A nanobody against an endonuclease domain-containing protein from Robiginitomaculum antarcticum

A phenylalanine in the target's C-terminal helix marked the binding site, which extended across neighbouring strands bearing a tryptophan and several arginines. The target was an endonuclease domain-containing protein from Robiginitomaculum antarcticum, possibly a single domain of it, and the binder was a nanobody. Every structure and outcome below reflects a computational prediction, and none was measured in a laboratory.

Target sequence: MDRVSFARQLRKSQSDAETIFWQKIRSRRFCRLKFKRQVPIDKYIADFVCEHEKLIIELDGHQHNENIAYDDARTEIMQRYDYRIWRIRNEDIYDDVDQVLYDMKQFLGQK

Starting nanobody: QVQLVESGGGLVQPGRSLRLSCAASGYSPSRYETAWYRQAPGKQRELVASIDYDGNTKYADSVKGRFTISRDNGKNTVYLQMNSLKPEDTAVYYCNVEGSKYWGQGTQVTVSS

Folding the sequences together gives this model.
């Protein structure tokens, strides 16, 4: 696979994971919690936010993991704005999104 | 349910080493980011080190070069090796899964002459 095809495949798979995950949580489908997408918080744009839980969820592919300035902003958001940030591997969404939702329930203390 | 049990703390002299353990159950440390935090009396809990699902590690500036985070996926355990300990490292140390609001009791580390 050449570099252009590999890059295109990575971008598509990240977009597909976001779509799969959003369909599971949108419209209060997950534990009646309200999530929003692409939310600006200070210098940071969060993938998904549940304000009631002060929770940011990031879907993480190879491209997202390479930004040092992004990691510094992430730390500031947790410390200054009191958000918890939970990263989910895109592959785990593809492999078993229902397991991811189950894990979310456990981490959030939802029954 | 997620459960994290910290151990390995103690009283040590400056310059010595300790190895903390975080035994995890109810989740797989290889799927999620696990971090060590510490809290000294009267201070806010602060991030010390983290290890993500790809094995990438991060450290607070105050511990870089002295502390090493690692994990053993076969034992569901995350470790913090603390070398060259200083009195300012004195704190209760906690491990946690990033994003979780559940905290264990922690393990006390006291560095004193």
């Amino acid at each position: 696979m050449d570099r252009v095809s590999f890059a295109r495949q990575l971008r598509k798979s990240q977009s597909d994971a976001e779509t799969i995950f959003w369909q599971k949580i949108r419209s209060r489908r997950f534990c009646r919690l309200k999530f929003k997408r692409q939310v600006p918080i200070d210098k940071y744009i969060a993938d998904f936010v549940c304000e009631h839980e002060k929770l940011i969820i990031e879907l993480d592919g190879h491209q997202h993991n390479e930004n040092i300035a992004y990691d510094d902003a992430r730390t500031e958001i947790m410390q200054r704005y009191d958000y918890r940030i939970w990263r989910i591997r895109n592959e785990d969404i593809y492999d078993d999104v229902d397991q991811v939702l189950y894990d979310m329930k456990q981490f959030l203390g939802q029954k | 349910q997620v459960q994290l049990v910290e151990s390995g703390g103690g009283l040590v002299q400056p310059g010595r080493s300790l190895r903390l353990s975080c035994a995890a159950s109810g989740y797989s440390p290889s799927r999620y980011e696990t971090a060590w935090y510490r809290q000294a009396p009267g201070k806010q809990r602060e991030l010390v080190a983290s290890i993500d699902y790809d094995g990438n590690t991060k450290y607070a500036d105050s511990v870089k070069g002295r502390f090493t985070i690692s994990r053993d996926n076969g034992k569901n355990t995350v470790y913090l090796q603390m070398n060259s300990l200083k009195p300012e490292d004195t704190a209760v140390y906690y491990c946690n899964v990033e994003g979780s609001k559940y905290w264990g009791q922690g393990t006390q580390v006291t560095v004193s002459s």

Both chains were numbered sequentially, without an antibody numbering scheme. Initially, the nanobody's V2, Y27, Y32, V97 and S100 gathered around that phenylalanine, target F107, while its E33, D52 and D54 paired with target arginines. Each design was made from, and compared with, the best so far, called the parent sequence.

The first design, E98Q in CDR3, was predicted to be neutral. The glutamate had only grazed target R74, I85 and W86, whereas glutamine hydrogen-bonded to the backbone of I85 and made a main-chain hydrogen bond with W86. Elsewhere, binder Y102 lost its contact with target G109. The new bonds brought no net gain, and the edit was not kept.

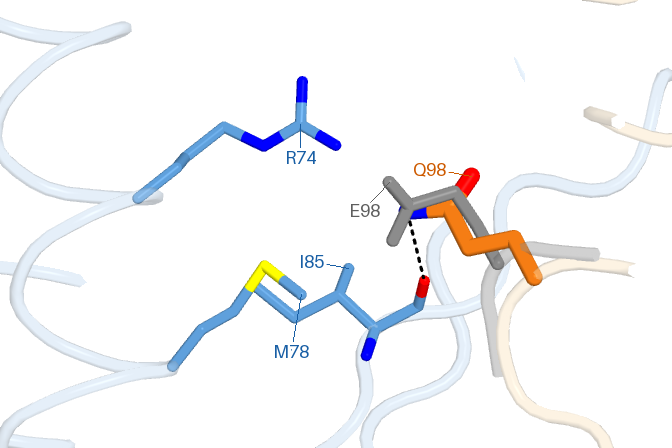
E98Q near target R74, M78 and I85, with the old side chain gray, the new one orange and target residues blue. Dashes in these pictures mark polar contacts in a single prediction; the text counts only contacts that most of the models share.

With R31S+D54G+Y102F, predicted affinity fell sharply. In the parent sequence, R31 of CDR1 had touched target D92 and formed a salt bridge with D103, D54 of CDR2 had paired with target R89, and Y102 of CDR3 had rested on target G109. The variant could not be placed reliably. Removing the charged partners was a plausible cause, but the edits could not be separated.

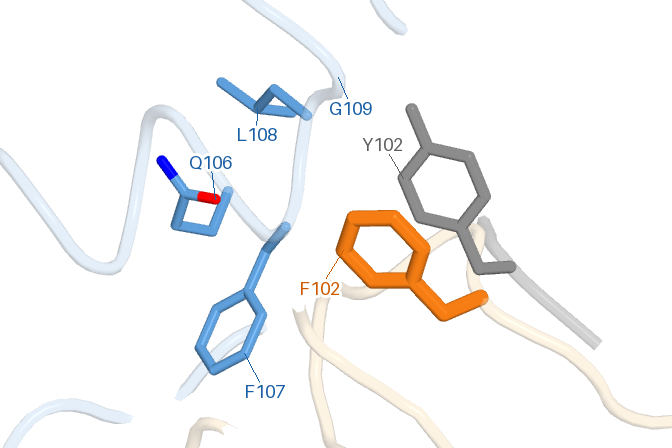
Y102F, overlaid on the parent pose, with target Q106, F107, L108 and G109.

Y32F, in CDR1, scored far below the parent sequence. The tyrosine had packed against target W86, D103 and F107 while hydrogen-bonding to D103, and no dependable binding mode emerged with phenylalanine. Because this edit retained the ring and removed only the hydroxyl, it suggested that the bond to D103 was important for seating the loop.

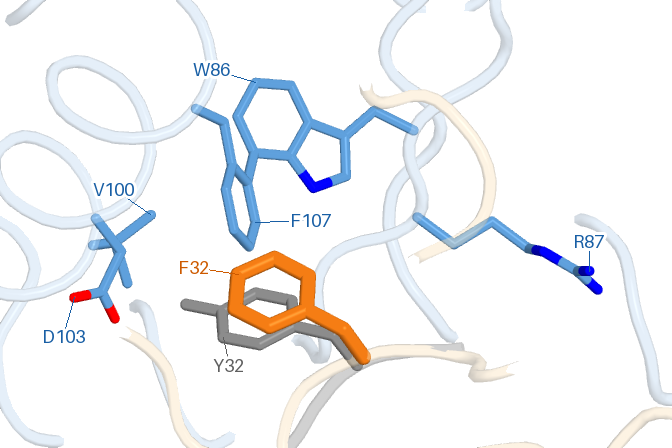
Y32F among target W86, R87, V100, D103 and F107.

The CDR2 edit Y53E was predicted to be strongly deleterious. Y53 had lain against target D60, R87, I88 and R89, with a hydrogen bond to D60 and a main-chain bond to R89. The variant's position was uncertain. Despite the nearby arginines, glutamate probably suited the spot poorly, since it gave up a broad ring and brought negative charge towards D60.

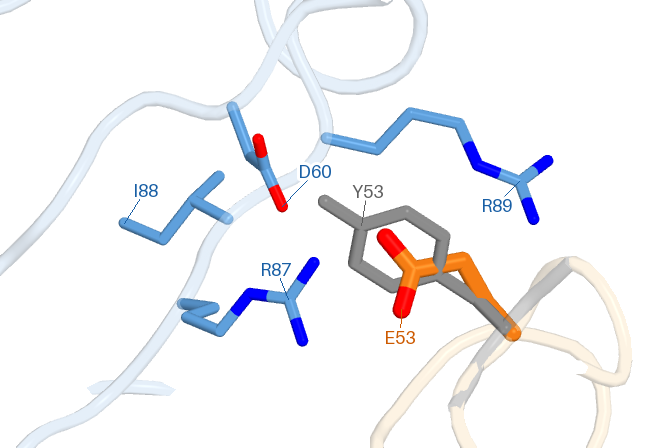
Y53E, superimposed on the parent pose, beside target D60, R87, I88 and R89.

Next door, D52T was expected to reduce affinity. The aspartate had formed a salt bridge with target R87, which uncharged threonine could not reproduce. No convincing complex was obtained, so the lost charge pair remained a likely but unconfirmed explanation.

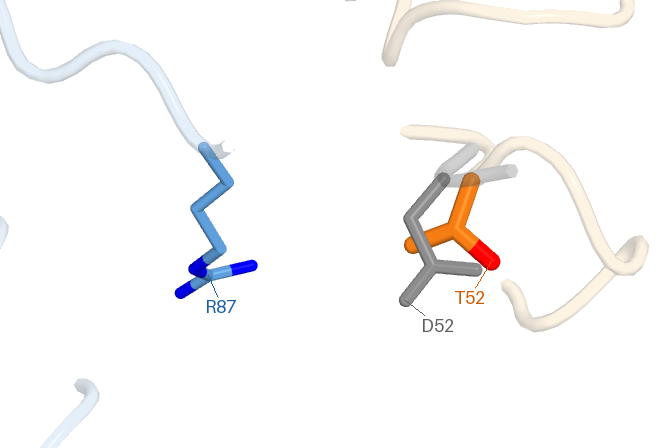
D52T next to target R87.

K101H, in CDR3, also scored below the parent sequence. The lysine had formed a salt bridge with target E53, packed against R84 and L108, and hydrogen-bonded to the L108 backbone. Histidine, shorter and mostly uncharged, may have been unable to do the same in this loop, although the variant was too poorly placed to show it.

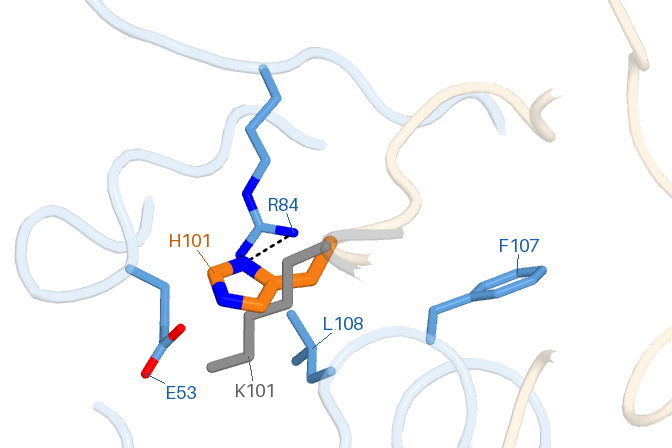
K101H with target E53, R84, F107 and L108.

G99Y was expected to give a weaker binder. This CDR3 glycine had made a main-chain hydrogen bond with target R84, and its replacement left the binding mode unresolved. A bulky aromatic ring may have been hard to accommodate where the loop ran so close to the target strand.

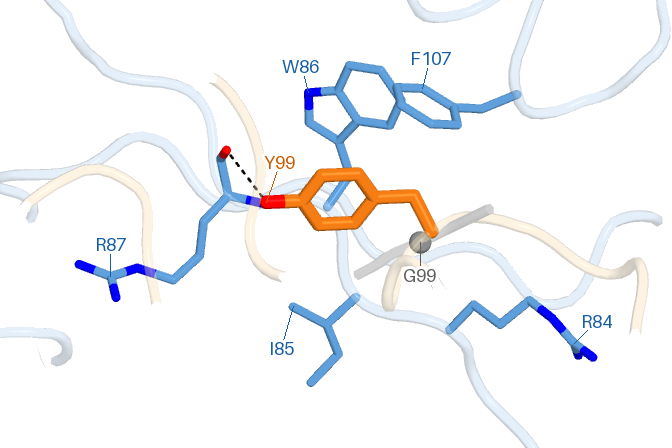
G99Y alongside target R84, I85, W86, R87 and F107.

For Y32G, predicted affinity dropped steeply. Glycine removed both the ring that had lain against target W86 and F107 and the hydroxyl that had bonded to D103, and no reliable complex was found. Together with Y32F, this pointed to a need for the whole tyrosine.

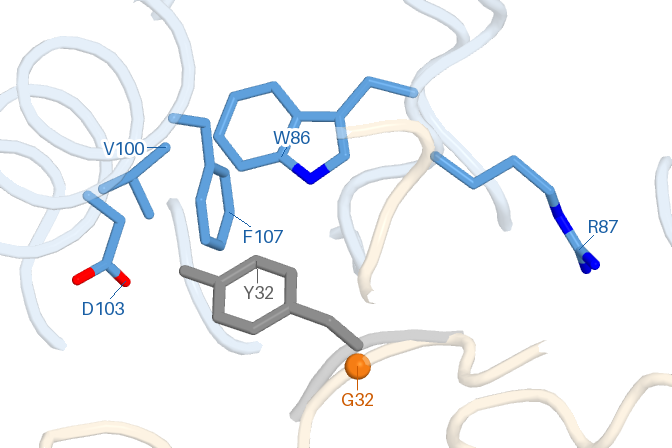
Y32G, laid onto the parent pose, with target W86, R87, V100, D103 and F107.

The combination D52T+E98V+S100I was predicted to be deleterious. It removed the salt bridge from D52 to target R87 and put branched hydrophobic residues at CDR3 positions 98, which had been marginally engaged, and 100, which had packed against target F107. The new contacts could not be read with confidence. Since D52T alone had already scored lower, little could be inferred about the other edits.

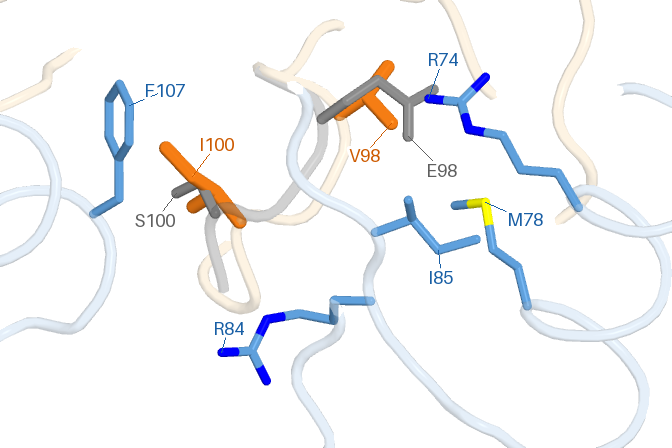
E98V and S100I, overlaid on the parent pose, near target R74, M78, R84, I85 and F107.

R31K+Y32G+Y102K scored far below the parent sequence. Lysine preserved the charge with which R31 had engaged target D103, but the tyrosines that had met target W86, D103 and F107 (Y32) and G109 (Y102) were gone, and the nanobody found no clear position. Y32G was sufficient to account for the result, leaving the lysines unjudged.

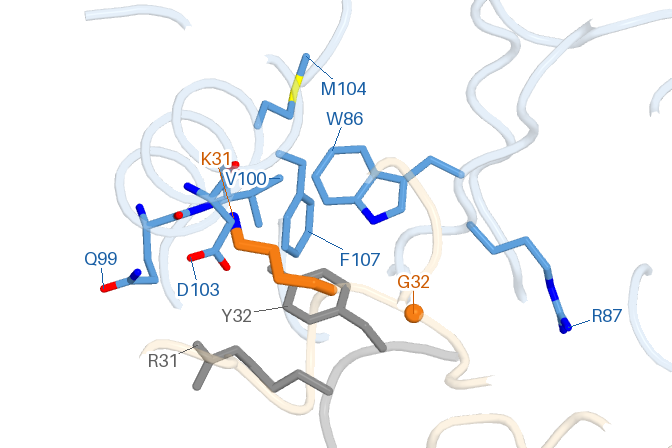
Y32G and R31K, superimposed on the parent pose, with target W86, R87, Q99, D103 and F107 among the residues shown.

With E98L, predicted affinity rose, and this design became the parent sequence. Leucine only brushed target I85 and W86, much as glutamate had, and binder K58 lost its salt bridge with target D71, so the contacts did not explain the gain. A nonpolar side chain may have been easier to shield from water here, although removing the charge with glutamine had not been enough.

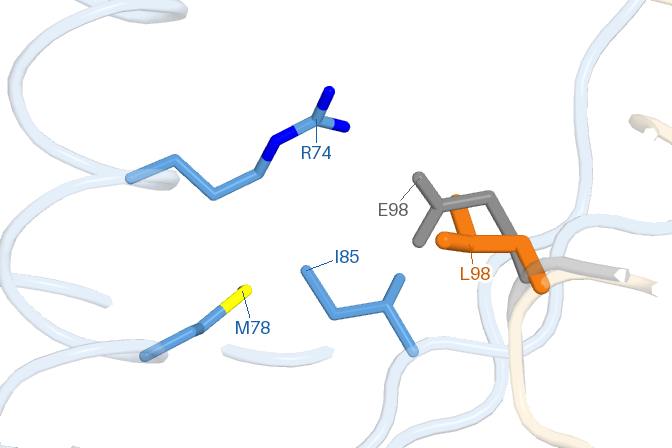
E98L near target R74, M78 and I85.

V97I, in CDR3, was expected to reduce affinity. In the new parent sequence, valine packed against both target W86 and F107, but isoleucine retained only F107. Binder Y102 also exchanged its contact with target G109 for packing and a hydrogen bond at Q106. The extra methylene apparently disturbed a close fit against the aromatic pair, and valine was retained.

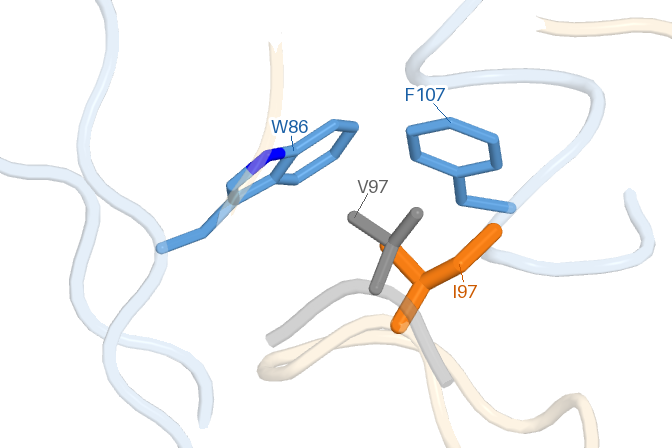
V97I beside target W86 and F107.

The CDR1 edit Y27D scored below the parent sequence. Tyrosine had packed against target F107, whereas aspartate made no consistent contact and the nanobody adopted a different pose. A small, charged side chain was presumably a poor substitute for a ring against this hydrophobic residue.

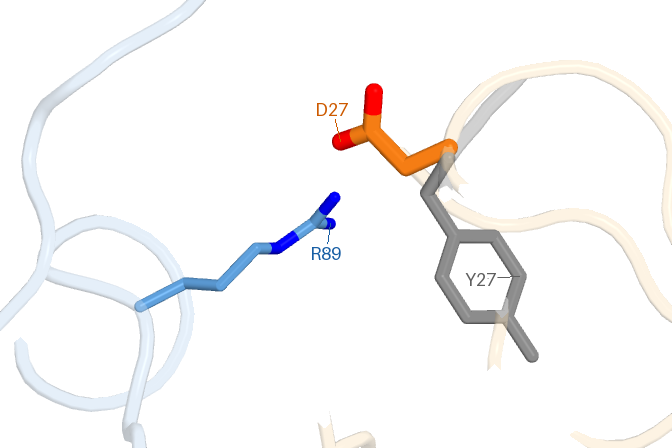
Y27D and target R89, with the parent binder laid onto the variant's pose.

Y53H+L98E+K101S was expected to be a much weaker binder. It replaced the tyrosine that had bonded to target D60, restored glutamate beside target I85 and W86, and removed the lysine that had reached target E53, R84, F107 and L108. No trustworthy arrangement resulted. Reversing the favourable leucine edit probably contributed, but the share of each change was unknown.

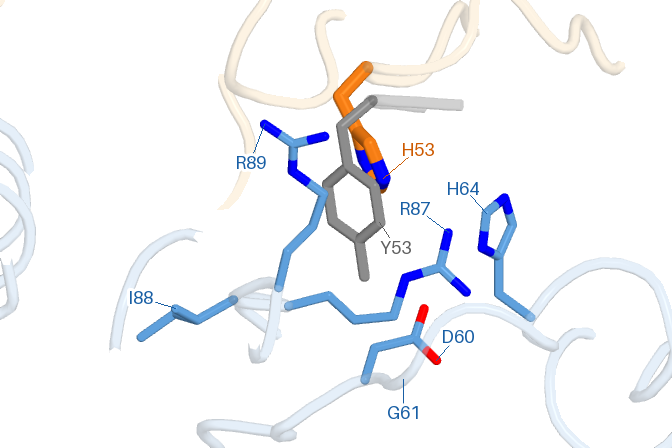
Y53H with target D60, G61, H64, R87, I88 and R89.

K101P alone lowered predicted affinity. In this parent sequence, the lysine had paired with target E53, packed against R84 and L108, and shared a backbone hydrogen bond with F107. Proline lacks both the charge and a backbone NH, and it restricts loop geometry. Any of these could have mattered in this version of CDR3, but the variant's placement was too uncertain to decide.

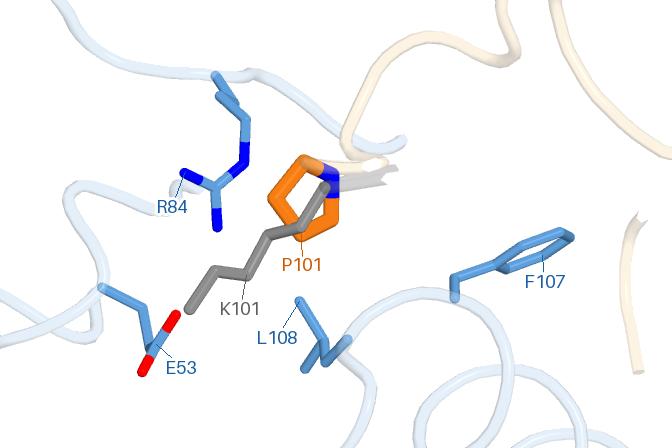
K101P with target E53, R84, F107 and L108.

Y102R, at the end of CDR3, was predicted to be beneficial and was carried forward. Tyrosine had packed against target F107 and G109. Arginine kept the F107 packing and added a hydrogen bond to the backbone of Q106 and a main-chain bond with F107. Its long, positively charged side chain plausibly suited the end of the helix, where backbone carbonyls often lack partners.

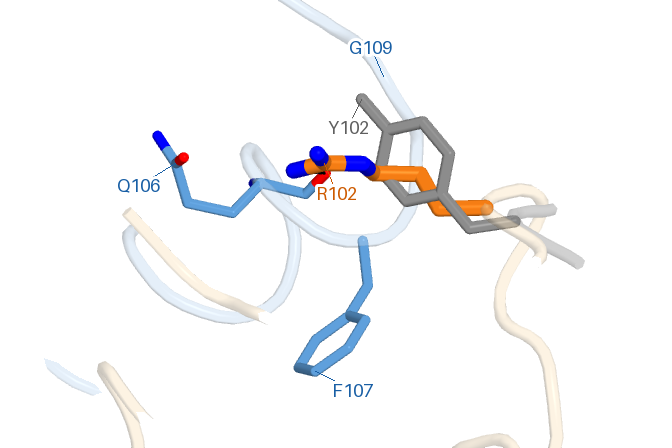
Y102R near target Q106, F107 and G109.

L98Q+G99N+K101P scored above the parent sequence and replaced it. Where leucine had made only glancing contact, Q98 packed against target W86 and hydrogen-bonded to the backbone of R87. N99 preserved the main-chain bond with target R84, showing that glycine was not required. P101 still packed against target R84 and L108 but gave up the salt bridge with E53 and the backbone bond with F107. Elsewhere, binder S100 lost a hydrogen bond to the F107 backbone, and binder K58 no longer lay near the like charge of target R87.

No single edit could be credited. Glutamine at 98 had earlier been neutral and proline at 101 deleterious, so their effects probably depended on the surrounding loop, which now included N99 and R102.

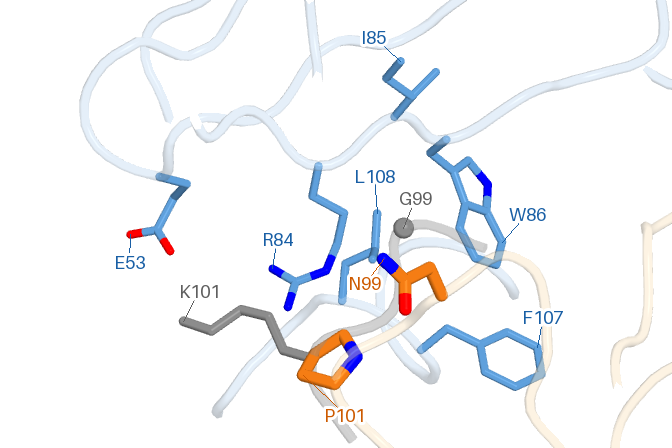
K101P and G99N with target E53, R84, I85, W86, F107 and L108.

K58R, in CDR2, left predicted affinity essentially unchanged. Lysine had by then formed a salt bridge with target D72, and arginine formed the same one. Either positive side chain appeared adequate, and the parent sequence was kept.

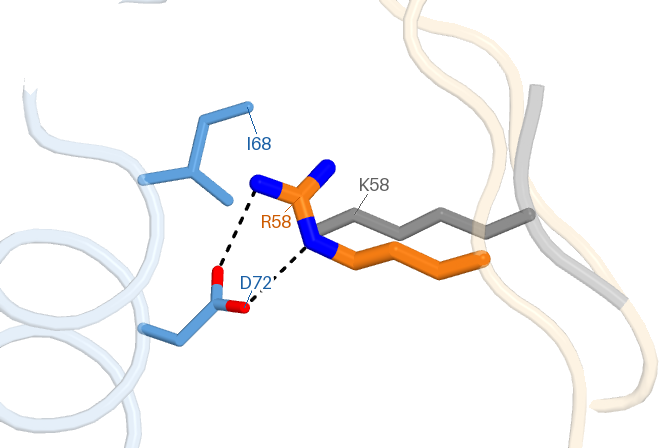
K58R beside target I68 and D72.

The best design overall therefore differed from the start by E98Q+G99N+K101P+Y102R, all in CDR3. It was expected to be a much stronger binder than the starting nanobody, although its modelled interface was only moderately confident.

Final nanobody: QVQLVESGGGLVQPGRSLRLSCAASGYSPSRYETAWYRQAPGKQRELVASIDYDGNTKYADSVKGRFTISRDNGKNTVYLQMNSLKPEDTAVYYCNVQNSPRWGQGTQVTVSS

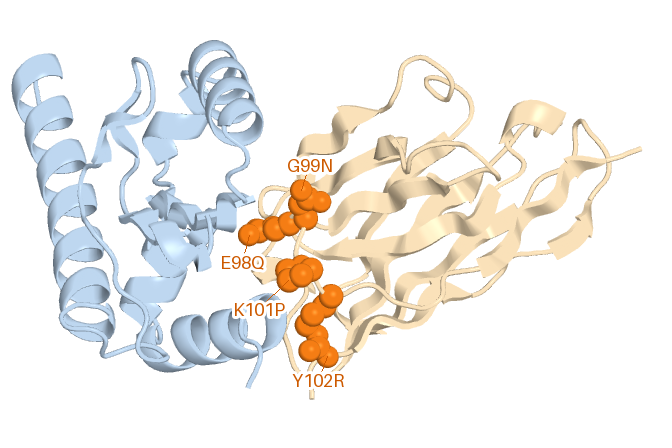
The final complex, with the target pale blue, the binder pale orange and the side chains that differ from the start as orange spheres.

Overall, the predictions favoured a binder that enclosed target F107 and W86 while hydrogen-bonding to the nearby backbone. They called for an aromatic ring at binder position 27 and a compact valine at 97, with V2 and S100 completing the packing around F107. Tyrosine was preferred at 32 and 53, where it combined packing with hydrogen bonds to target D103 and D60, respectively. Positive side chains at 31 and 58 complemented target D103 and D72, and arginine at 102 engaged the helix end. Aspartate at 52 was preferred to threonine, although its salt bridge was absent from the final model. Along the target strand, Q98, N99 and P101 were favoured as a set.

The predictions argued against removing the hydroxyl or ring of Y32, placing acidic residues at 27 or 53, enlarging V97, putting tyrosine at 99, or exchanging K101 for histidine or proline without accompanying changes to the loop.